The target is a KANL3/Tex30 alpha/beta hydrolase-like domain-containing protein from Actinomycetota.

Target sequence: MATVRASAADLAARLEVDTDRILVGGRSMGGRMCSMAVADGLRVGGLVLVSYPLHPPGRPERLRTEHFRELDVPCLFVTGRRDAFATPAELEREVAAIPGPVTVQIIDGDHSLRRHDDEVADLVVRWLASAFEVVGA

Starting nanobody, numbered sequentially: EVQLVESGGGLVQAGGSLRLSCAASGSSISNNFMRWYRQAPGKQRELVASITSDGDTYYVDSVKGRFTISRDNAENTLYLQMNSLKPEDTAVYYCWDNGAFSNFGTYWGQGTQVTVSS

This is the structural model for those sequences.
């Protein structure tokens, strides 16, 4: 099983893009670790966070978002509507502090997002097409 | 698809005020997650303010207390009220829209220049 980093590097090579346009990310805790690495200086083109665990279930005050203000890259969040680790409203409030462009997609699932692999992949592809269409003034 | 057009920029003396508008067309911006960004010459584009779908707001420290983000759903327009302007607020200001759930594109306006003279 390739790490998210190894998969992103392989994809960038096949797409003939600069290395700092590689996506990193992951699901749940794996995604959180990637976001912390980016906040700590890992240079990437974007961050994909599936089922980000904002807090432990039942503990909404135990937020895991202190590094969000350091995320100065495009970010995609894909989260289940019934995710016990993050409600849609909580997620929007917490990502408001992220300096980079943020896209939030809520889909019909829980924390595991079982049987949603194709849907998540489609969202990532569509996000790439839109998030990197920024035209300077 | 959403089209965003900023206006209200211009030249203003330090201490003055401006209100930027971002008129949206092609879709409603009601309950959208939206933001203002700015880009000064030679610098990277930086976040200024956010407004969530339920109306919560966020401001970066350098503008907190001076700038107010708001939207008018009837006019389909996002606003940035900028008070107590400083020369370091000089930049091109951009409107940004997360878009609706079923529309996976994010959208940028073309920008409006704000110049604050001392």
């Amino acid at each position: 099983m390739a790490t998210v980093r190894a998969s992103a590097a392989d994809l960038a090579a096949r797409l003939e893009v600069d290395t700092d346009r590689i996506l990193v990310g992951g699901r749940s805790m794996g995604g959180r670790m990637c976001s912390m690495a980016v906040a700590d200086g890992l240079r990437v083109g974007g961050l994909v966070l599936v089922s980000y665990p904002l807090h432990p279930p039942g503990r909404p005050e135990r937020l895991r978002t202190e590094h969000f203000r350091e995320l100065d890259v495009p970010c995609l969040f894909v989260t289940g509507r019934r995710d016990a680790f993050a409600t849609p409203a909580e997620l929007e409030r917490e990502v408001a502090a992220i300096p980079g462009p943020v896209t939030v997609q809520i889909i019909d699932g829980d924390h595991s997002l079982r049987r949603h692999d194709d849907e998540v992949a489609d969202l990532v592809v569509r996000w790439l097409a839109s998030a990197f269409e920024v035209v300077g003034a | 698809e959403v089209q965003l057009v900023e206006s209200g920029g211009g030249l203003v003396q330090a201490g003055g005020s401006l209100r930027l508008s971002c008129a949206a067309s092609g879709s409603s911006i009601s309950n959208n997650f939206m933001r203002w960004y700015r880009q000064a010459p030679g610098k990277q584009r930086e976040l200024v303010a956010s407004i969530t779908s339920d109306g919560d707001t966020y401001y970066v420290d350098s503008v907190k207390g001076r700038f107010t983000i708001s939207r008018d759903n009837a006019e389909n327009t996002l606003y940035l009220q900028m008070n107590s302007l400083k020369p370091e607020d000089t930049a091109v200001y951009y409107c940004w829209d997360n878009g609706a759930f079923s529309n996976f594109g994010t959208y940028w306006g073309q920008g409006t220049q704000v110049t604050v003279s001392s």

All structures and binding effects here are computed predictions, not measurements.

Round 1 swaps asparagine 98 to leucine and phenylalanine 101 to glutamine in the binder's CDR3. Asn98 hydrogen-bonds to the backbone of target Val104, in a strand, while Phe101 lies against target Ile106 and Ile107. The variant is far inferior by the score. No reliable pose emerges, perhaps because leucine cannot supply the side-chain hydrogen bond and glutamine suits the hydrophobic patch poorly.

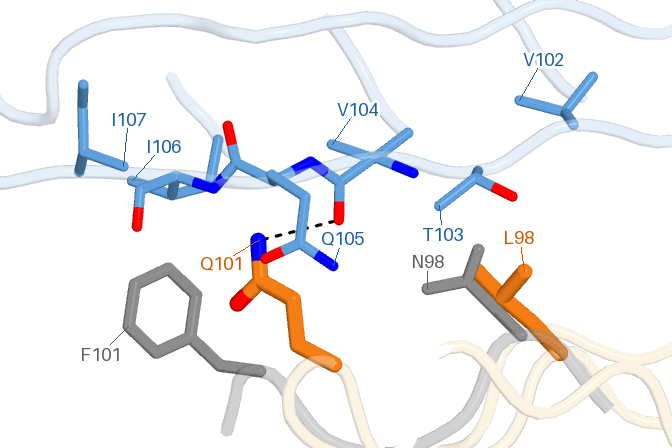
Binder swaps to Leu98 and Gln101 beside target Val104, Ile106 and Ile107, with old side chains gray, new ones orange and target residues blue. Each close-up shows one of several predicted models, with close polar atoms joined by dashes; the description keeps to bonds found in a majority of the models.

Round 2 changes phenylalanine 33 to leucine and arginine 35 to phenylalanine in CDR1, plus phenylalanine 101 to tyrosine. Phe33 touches target Val95 and Ala96, Arg35 hydrogen-bonds to their backbones and those of Ile98 and Gly100, and Phe101 meets the isoleucine pair. The set is expected to help and becomes the parent sequence. Leu33 adds target Glu92, Phe35 covers Ala96 and Val102, and Tyr101 makes little contact. Framework Trp96 gains a bond to the target's Val102 backbone, which may offset those lost.

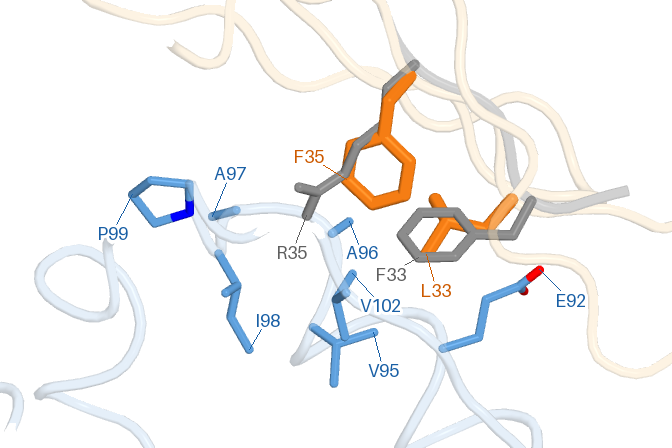
Binder swaps to Leu33 and Phe35 near target Glu92, Val95, Ala96 and Val102.

Round 3 swaps asparagine 98 to histidine, alanine 100 to isoleucine and asparagine 103 to serine, all in CDR3. Asn98 now rests on target Val104, Ala100 grazes that strand, and Asn103 has no lasting partner. By the score, the result is far inferior. His98 bonds to the target's Val104 backbone and Ile100 spans helix and strand, but Phe35 loses target Val102. These contacts do not readily explain so large a drop.

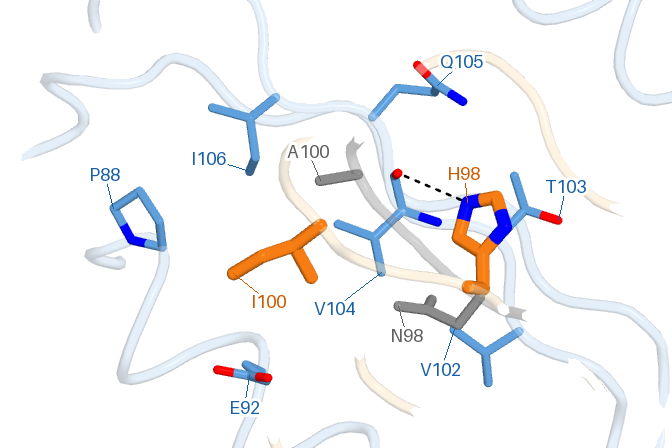
Binder swaps to His98 and Ile100 with target Pro88, Glu92, Val104 and Ile106.

Round 4 combines phenylalanine 35 to arginine with asparagine 98 to histidine and alanine 100 to isoleucine. Phe35 sits on target Ala96 and Val102, with Asn98 and, loosely, Ala100 at Val104. This variant is superior by the score and is carried forward. Arg35 recovers its backbone bonds, His98 bonds to target Val104, and Ile100 has no stable contact. Arginine plausibly suits the exposed carbonyls where the target helix ends, although position 103 also differs from round 3.

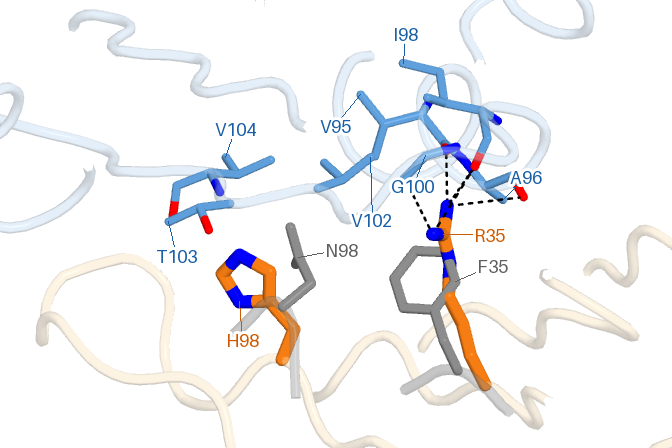
Binder swaps to Arg35 and His98 facing target Val95, Ala96, Ile98, Gly100 and Val104.

Round 5 swaps asparagine 32 to histidine in CDR1 and glycine 105 to tyrosine in CDR3. The old residues only brush target Glu92 and Arg126, respectively. The pair is expected to help, and both enter the parent sequence. The new side chains remain peripheral, but Ile100 settles against target Glu92 and Val104, and Phe104 gains target Thr103. The benefit may be indirect, since replacing glycine restricts a loop's shape.

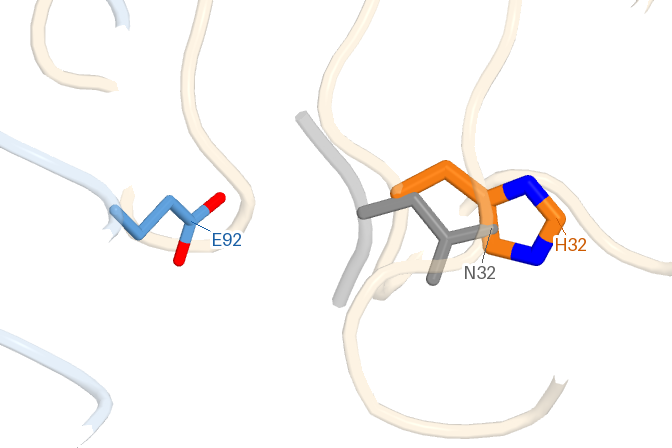
The binder swap of asparagine 32 to histidine near target Glu92.

Round 6 changes serine 53 to glycine in CDR2 and isoleucine 100 to valine. Ser53 bonds to target Glu92 through both side chain and backbone, and Ile100 touches Glu92 and Val104. Together the swaps are expected to hurt considerably. Gly53 retains only the backbone bond, and Val100 loses steady contact. The missing hydroxyl and shorter reach probably outweigh Tyr101's new contacts along the target strand.

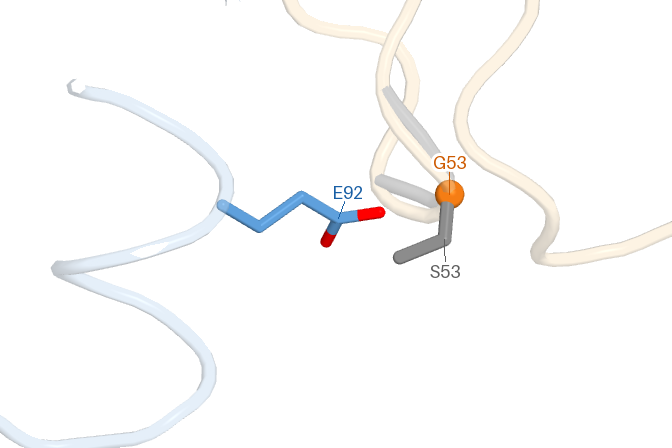
The binder swap of serine 53 to glycine beside target Glu92.

Round 7 swaps threonine 52 to lysine, asparagine 103 to leucine and phenylalanine 104 to glutamine. Thr52, in CDR2, meets target Glu92, Asn103 skims Gln105, and Phe104 lies across Thr103, Gln105, Leu123, Arg126 and Trp127. The score places the variant far below the parent sequence. Its pose is uncertain, but removing an aromatic ring from this patch between strand and helix is one plausible cause.

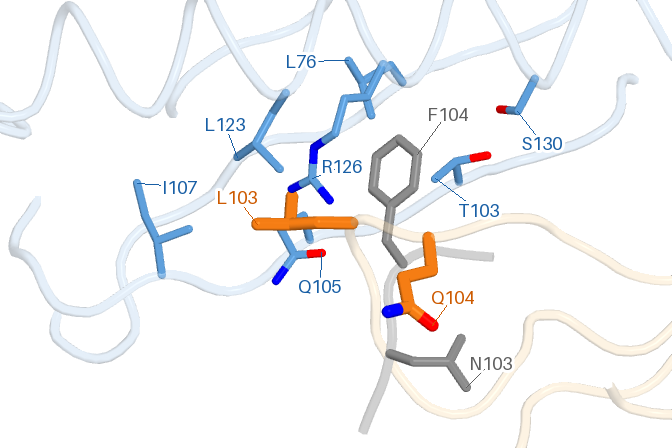
Binder swaps to Leu103 and Gln104, overlaid on the parent pose, near target Gln105, Leu123 and Arg126.

Round 8 takes leucine 33 to phenylalanine and, in CDR2, tyrosine 58 to tryptophan. Leu33 lightly touches target Glu92, Val95 and Ala96, while Tyr58 covers Ala96 and Ala97. The pair proves far inferior by the score. Phe33 meets the same residues more fully and Trp58 keeps both alanines, so the contacts leave the loss unexplained.

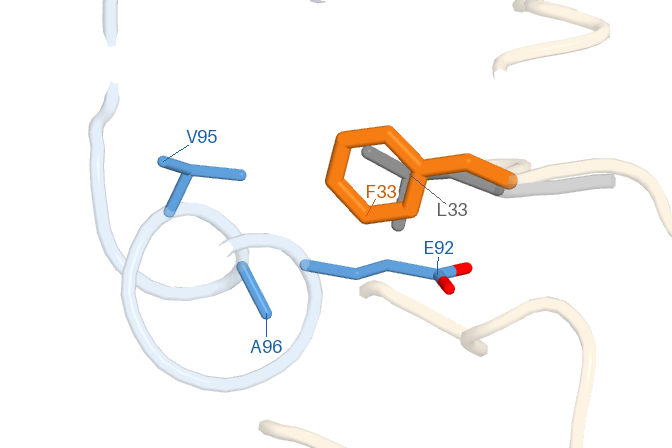
The binder swap of leucine 33 to phenylalanine at target Glu92, Val95 and Ala96.

Round 9 swaps threonine 52 to asparagine, isoleucine 100 to serine and phenylalanine 104 to tyrosine. Thr52 and Ile100 both touch target Glu92, and Phe104 occupies the patch around Leu123. These changes are expected to hurt badly. Asn52 preserves its contact, but Ser100 disengages and Tyr104 meets only target Arg126 and Ser130. Added polarity may be unwelcome where nonpolar side chains had been sitting.

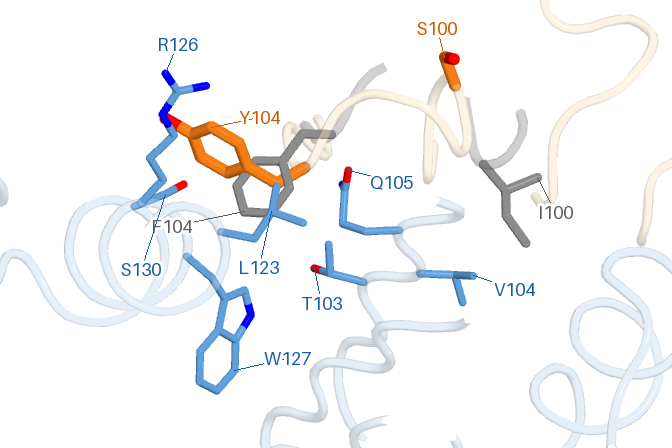
Binder swaps to Ser100 and Tyr104 with target Val104, Leu123, Arg126 and Ser130.

Round 10 changes tyrosine 58 to alanine, tryptophan 96 to asparagine and phenylalanine 104 to isoleucine. The old rings cover the target's alanine pair, Val102 and the Leu123 patch, respectively. By the score, this design is much inferior. It has no dependable pose. Losing broad aromatic surfaces across the interface is a likely reason, though the individual costs cannot be separated.

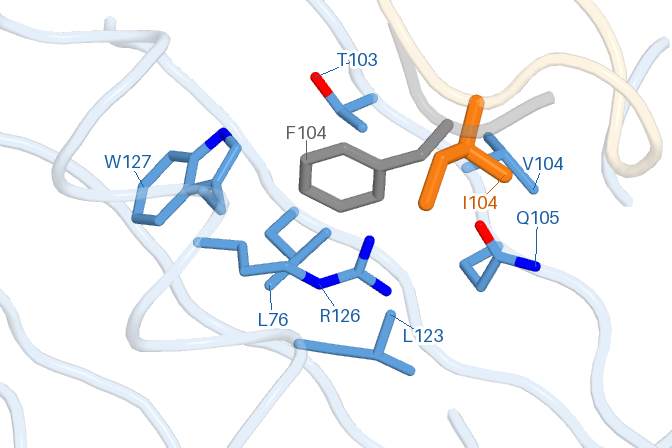
The binder swap to Ile104, overlaid on the parent pose, near target Thr103, Leu123 and Trp127.

Round 11 swaps threonine 52 to lysine, serine 53 to glycine and tyrosine 101 to phenylalanine. All three old residues contact target Glu92, with Ser53 and now Tyr101 hydrogen-bonding to it; Tyr101 also touches Pro88. The combination is expected to hurt greatly. The binder cannot be placed with confidence, suggesting that a lysine's charge does not make up for removing the hydroxyls around this carboxylate.

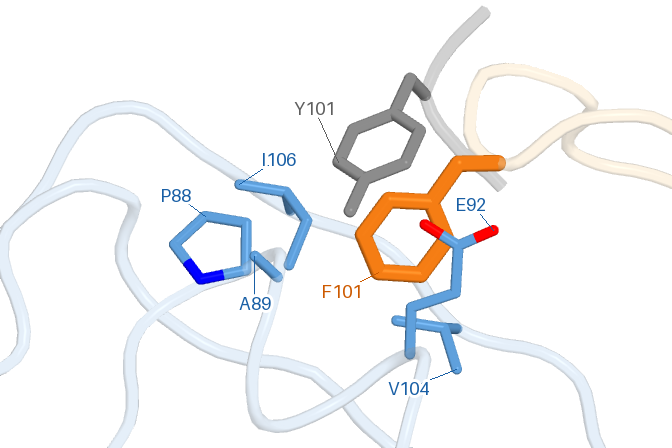
The binder swap of tyrosine 101 to phenylalanine near target Pro88, Glu92 and Ile106.

Round 12 takes leucine 33 to valine and tyrosine 58 to leucine. Leu33 grazes the target helix, and Tyr58 lies on its Ala96 and Ala97. The variant is far inferior by the score, and no convincing complex is predicted. Alanines project very little, so smaller binder side chains may struggle to reach them.

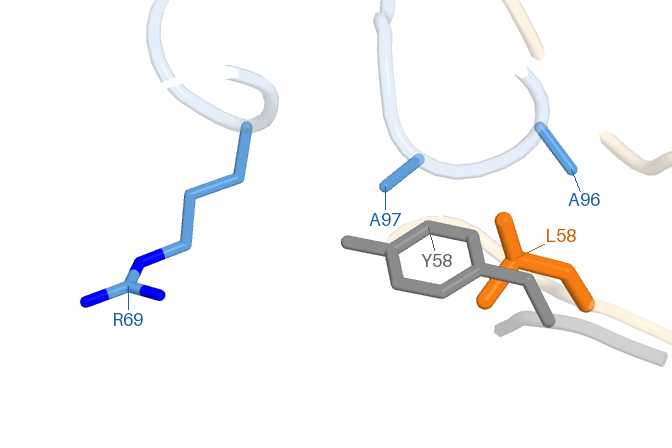
The binder swap of tyrosine 58 to leucine opposite target Ala96 and Ala97.

Round 13 swaps serine 50 to isoleucine, tyrosine 58 to phenylalanine and tyrosine 105 to phenylalanine. Ser50, in CDR2, bonds to the backbone of target Ala96, Tyr58 covers the alanines, and Tyr105 brushes Arg126. The set is expected to hurt substantially. The pose shifts: Phe105 spreads over the target's Leu123 patch, but Ile50 lacks the hydrogen bond, Phe58 disengages and His98 loses its strand bond. New packing apparently fails to repay the disruption elsewhere.

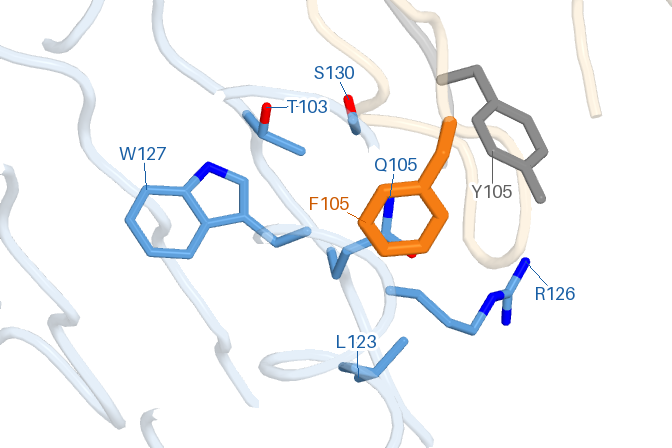
The binder swap of tyrosine 105 to phenylalanine by target Leu123, Arg126 and Trp127.

Round 14 changes histidine 98 to arginine, phenylalanine 104 to asparagine and tyrosine 105 to aspartate. His98 bonds to target Val104, Phe104 covers the Leu123 patch, and Tyr105 sits at its edge. The result is far inferior by the score. No trustworthy pose is found, possibly because these polar replacements sacrifice both hydrophobic burial and the fit against the strand.

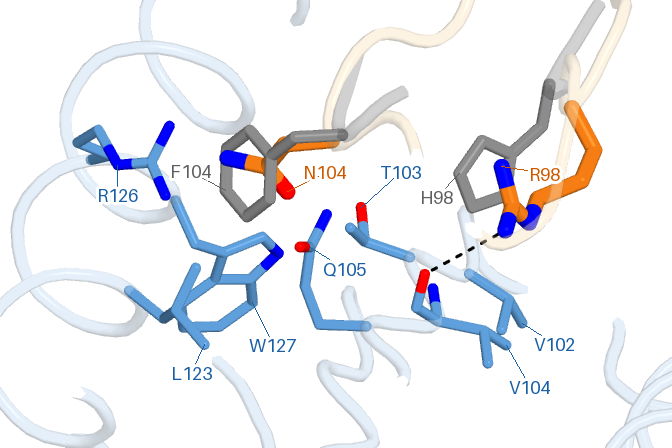
Binder swaps to Arg98 and Asn104 with target Thr103, Val104, Leu123 and Trp127.

Round 15 swaps threonine 52 to isoleucine and asparagine 103 to serine. Thr52 rests on target Glu92, while Asn103 scarcely reaches Gln105. The variant is superior by the score, and both swaps are kept. Ile52 extends to target Arg93, Ser103 stays marginal, and Tyr101 gains target Ile106. Isoleucine may suit the aliphatic stems of Glu92 and Arg93, though its effect is not isolated.

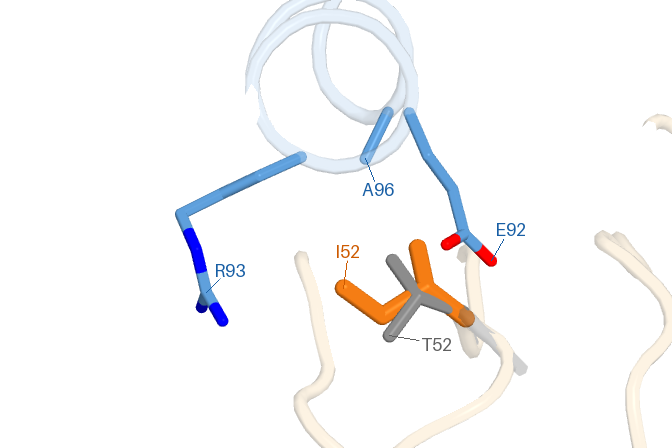
The binder swap of threonine 52 to isoleucine against target Glu92, Arg93 and Ala96.

This design is the best overall, and far superior to the start by the score. It carries His32, Leu33, Ile52, His98, Ile100, Tyr101, Ser103 and Tyr105, with Arg35 restored.

Final sequence: EVQLVESGGGLVQAGGSLRLSCAASGSSISNHLMRWYRQAPGKQRELVASIISDGDTYYVDSVKGRFTISRDNAENTLYLQMNSLKPEDTAVYYCWDHGIYSSFYTYWGQGTQVTVSS

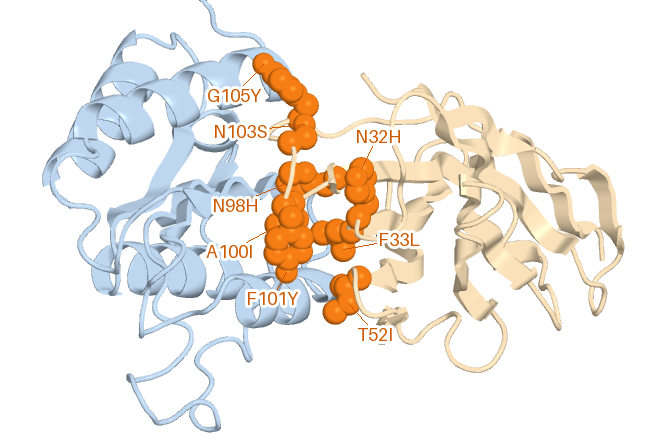
The final complex, with the target pale blue, the binder pale orange and side chains that differ from the start as orange spheres.

The predictions favor a binder that satisfies this target's exposed backbone. Binder Arg35, Tyr37 and Ser50 hydrogen-bond to the helix end and the following loop, and His98 bonds to the strand at target Val104. Target Glu92 is best served by hydroxyl donors at binder positions 53 and 101, flanked by isoleucines at 52 and 100, while binder Asp54 and Asp56 form salt bridges with target Arg93.

Around these polar contacts, the models favor aromatic cover: binder Tyr58 on target Ala96 and Ala97, Trp96 on target Val102, and Phe104 on the patch around target Leu123 and Trp127. They disfavor combinations that strip hydrogen-bond donors, shrink these rings or make positions 100 and 104 more polar, and extra bulk at 33 and 58 together also fares poorly. Because every round changes several residues, these preferences are firmer for combinations than for any single swap.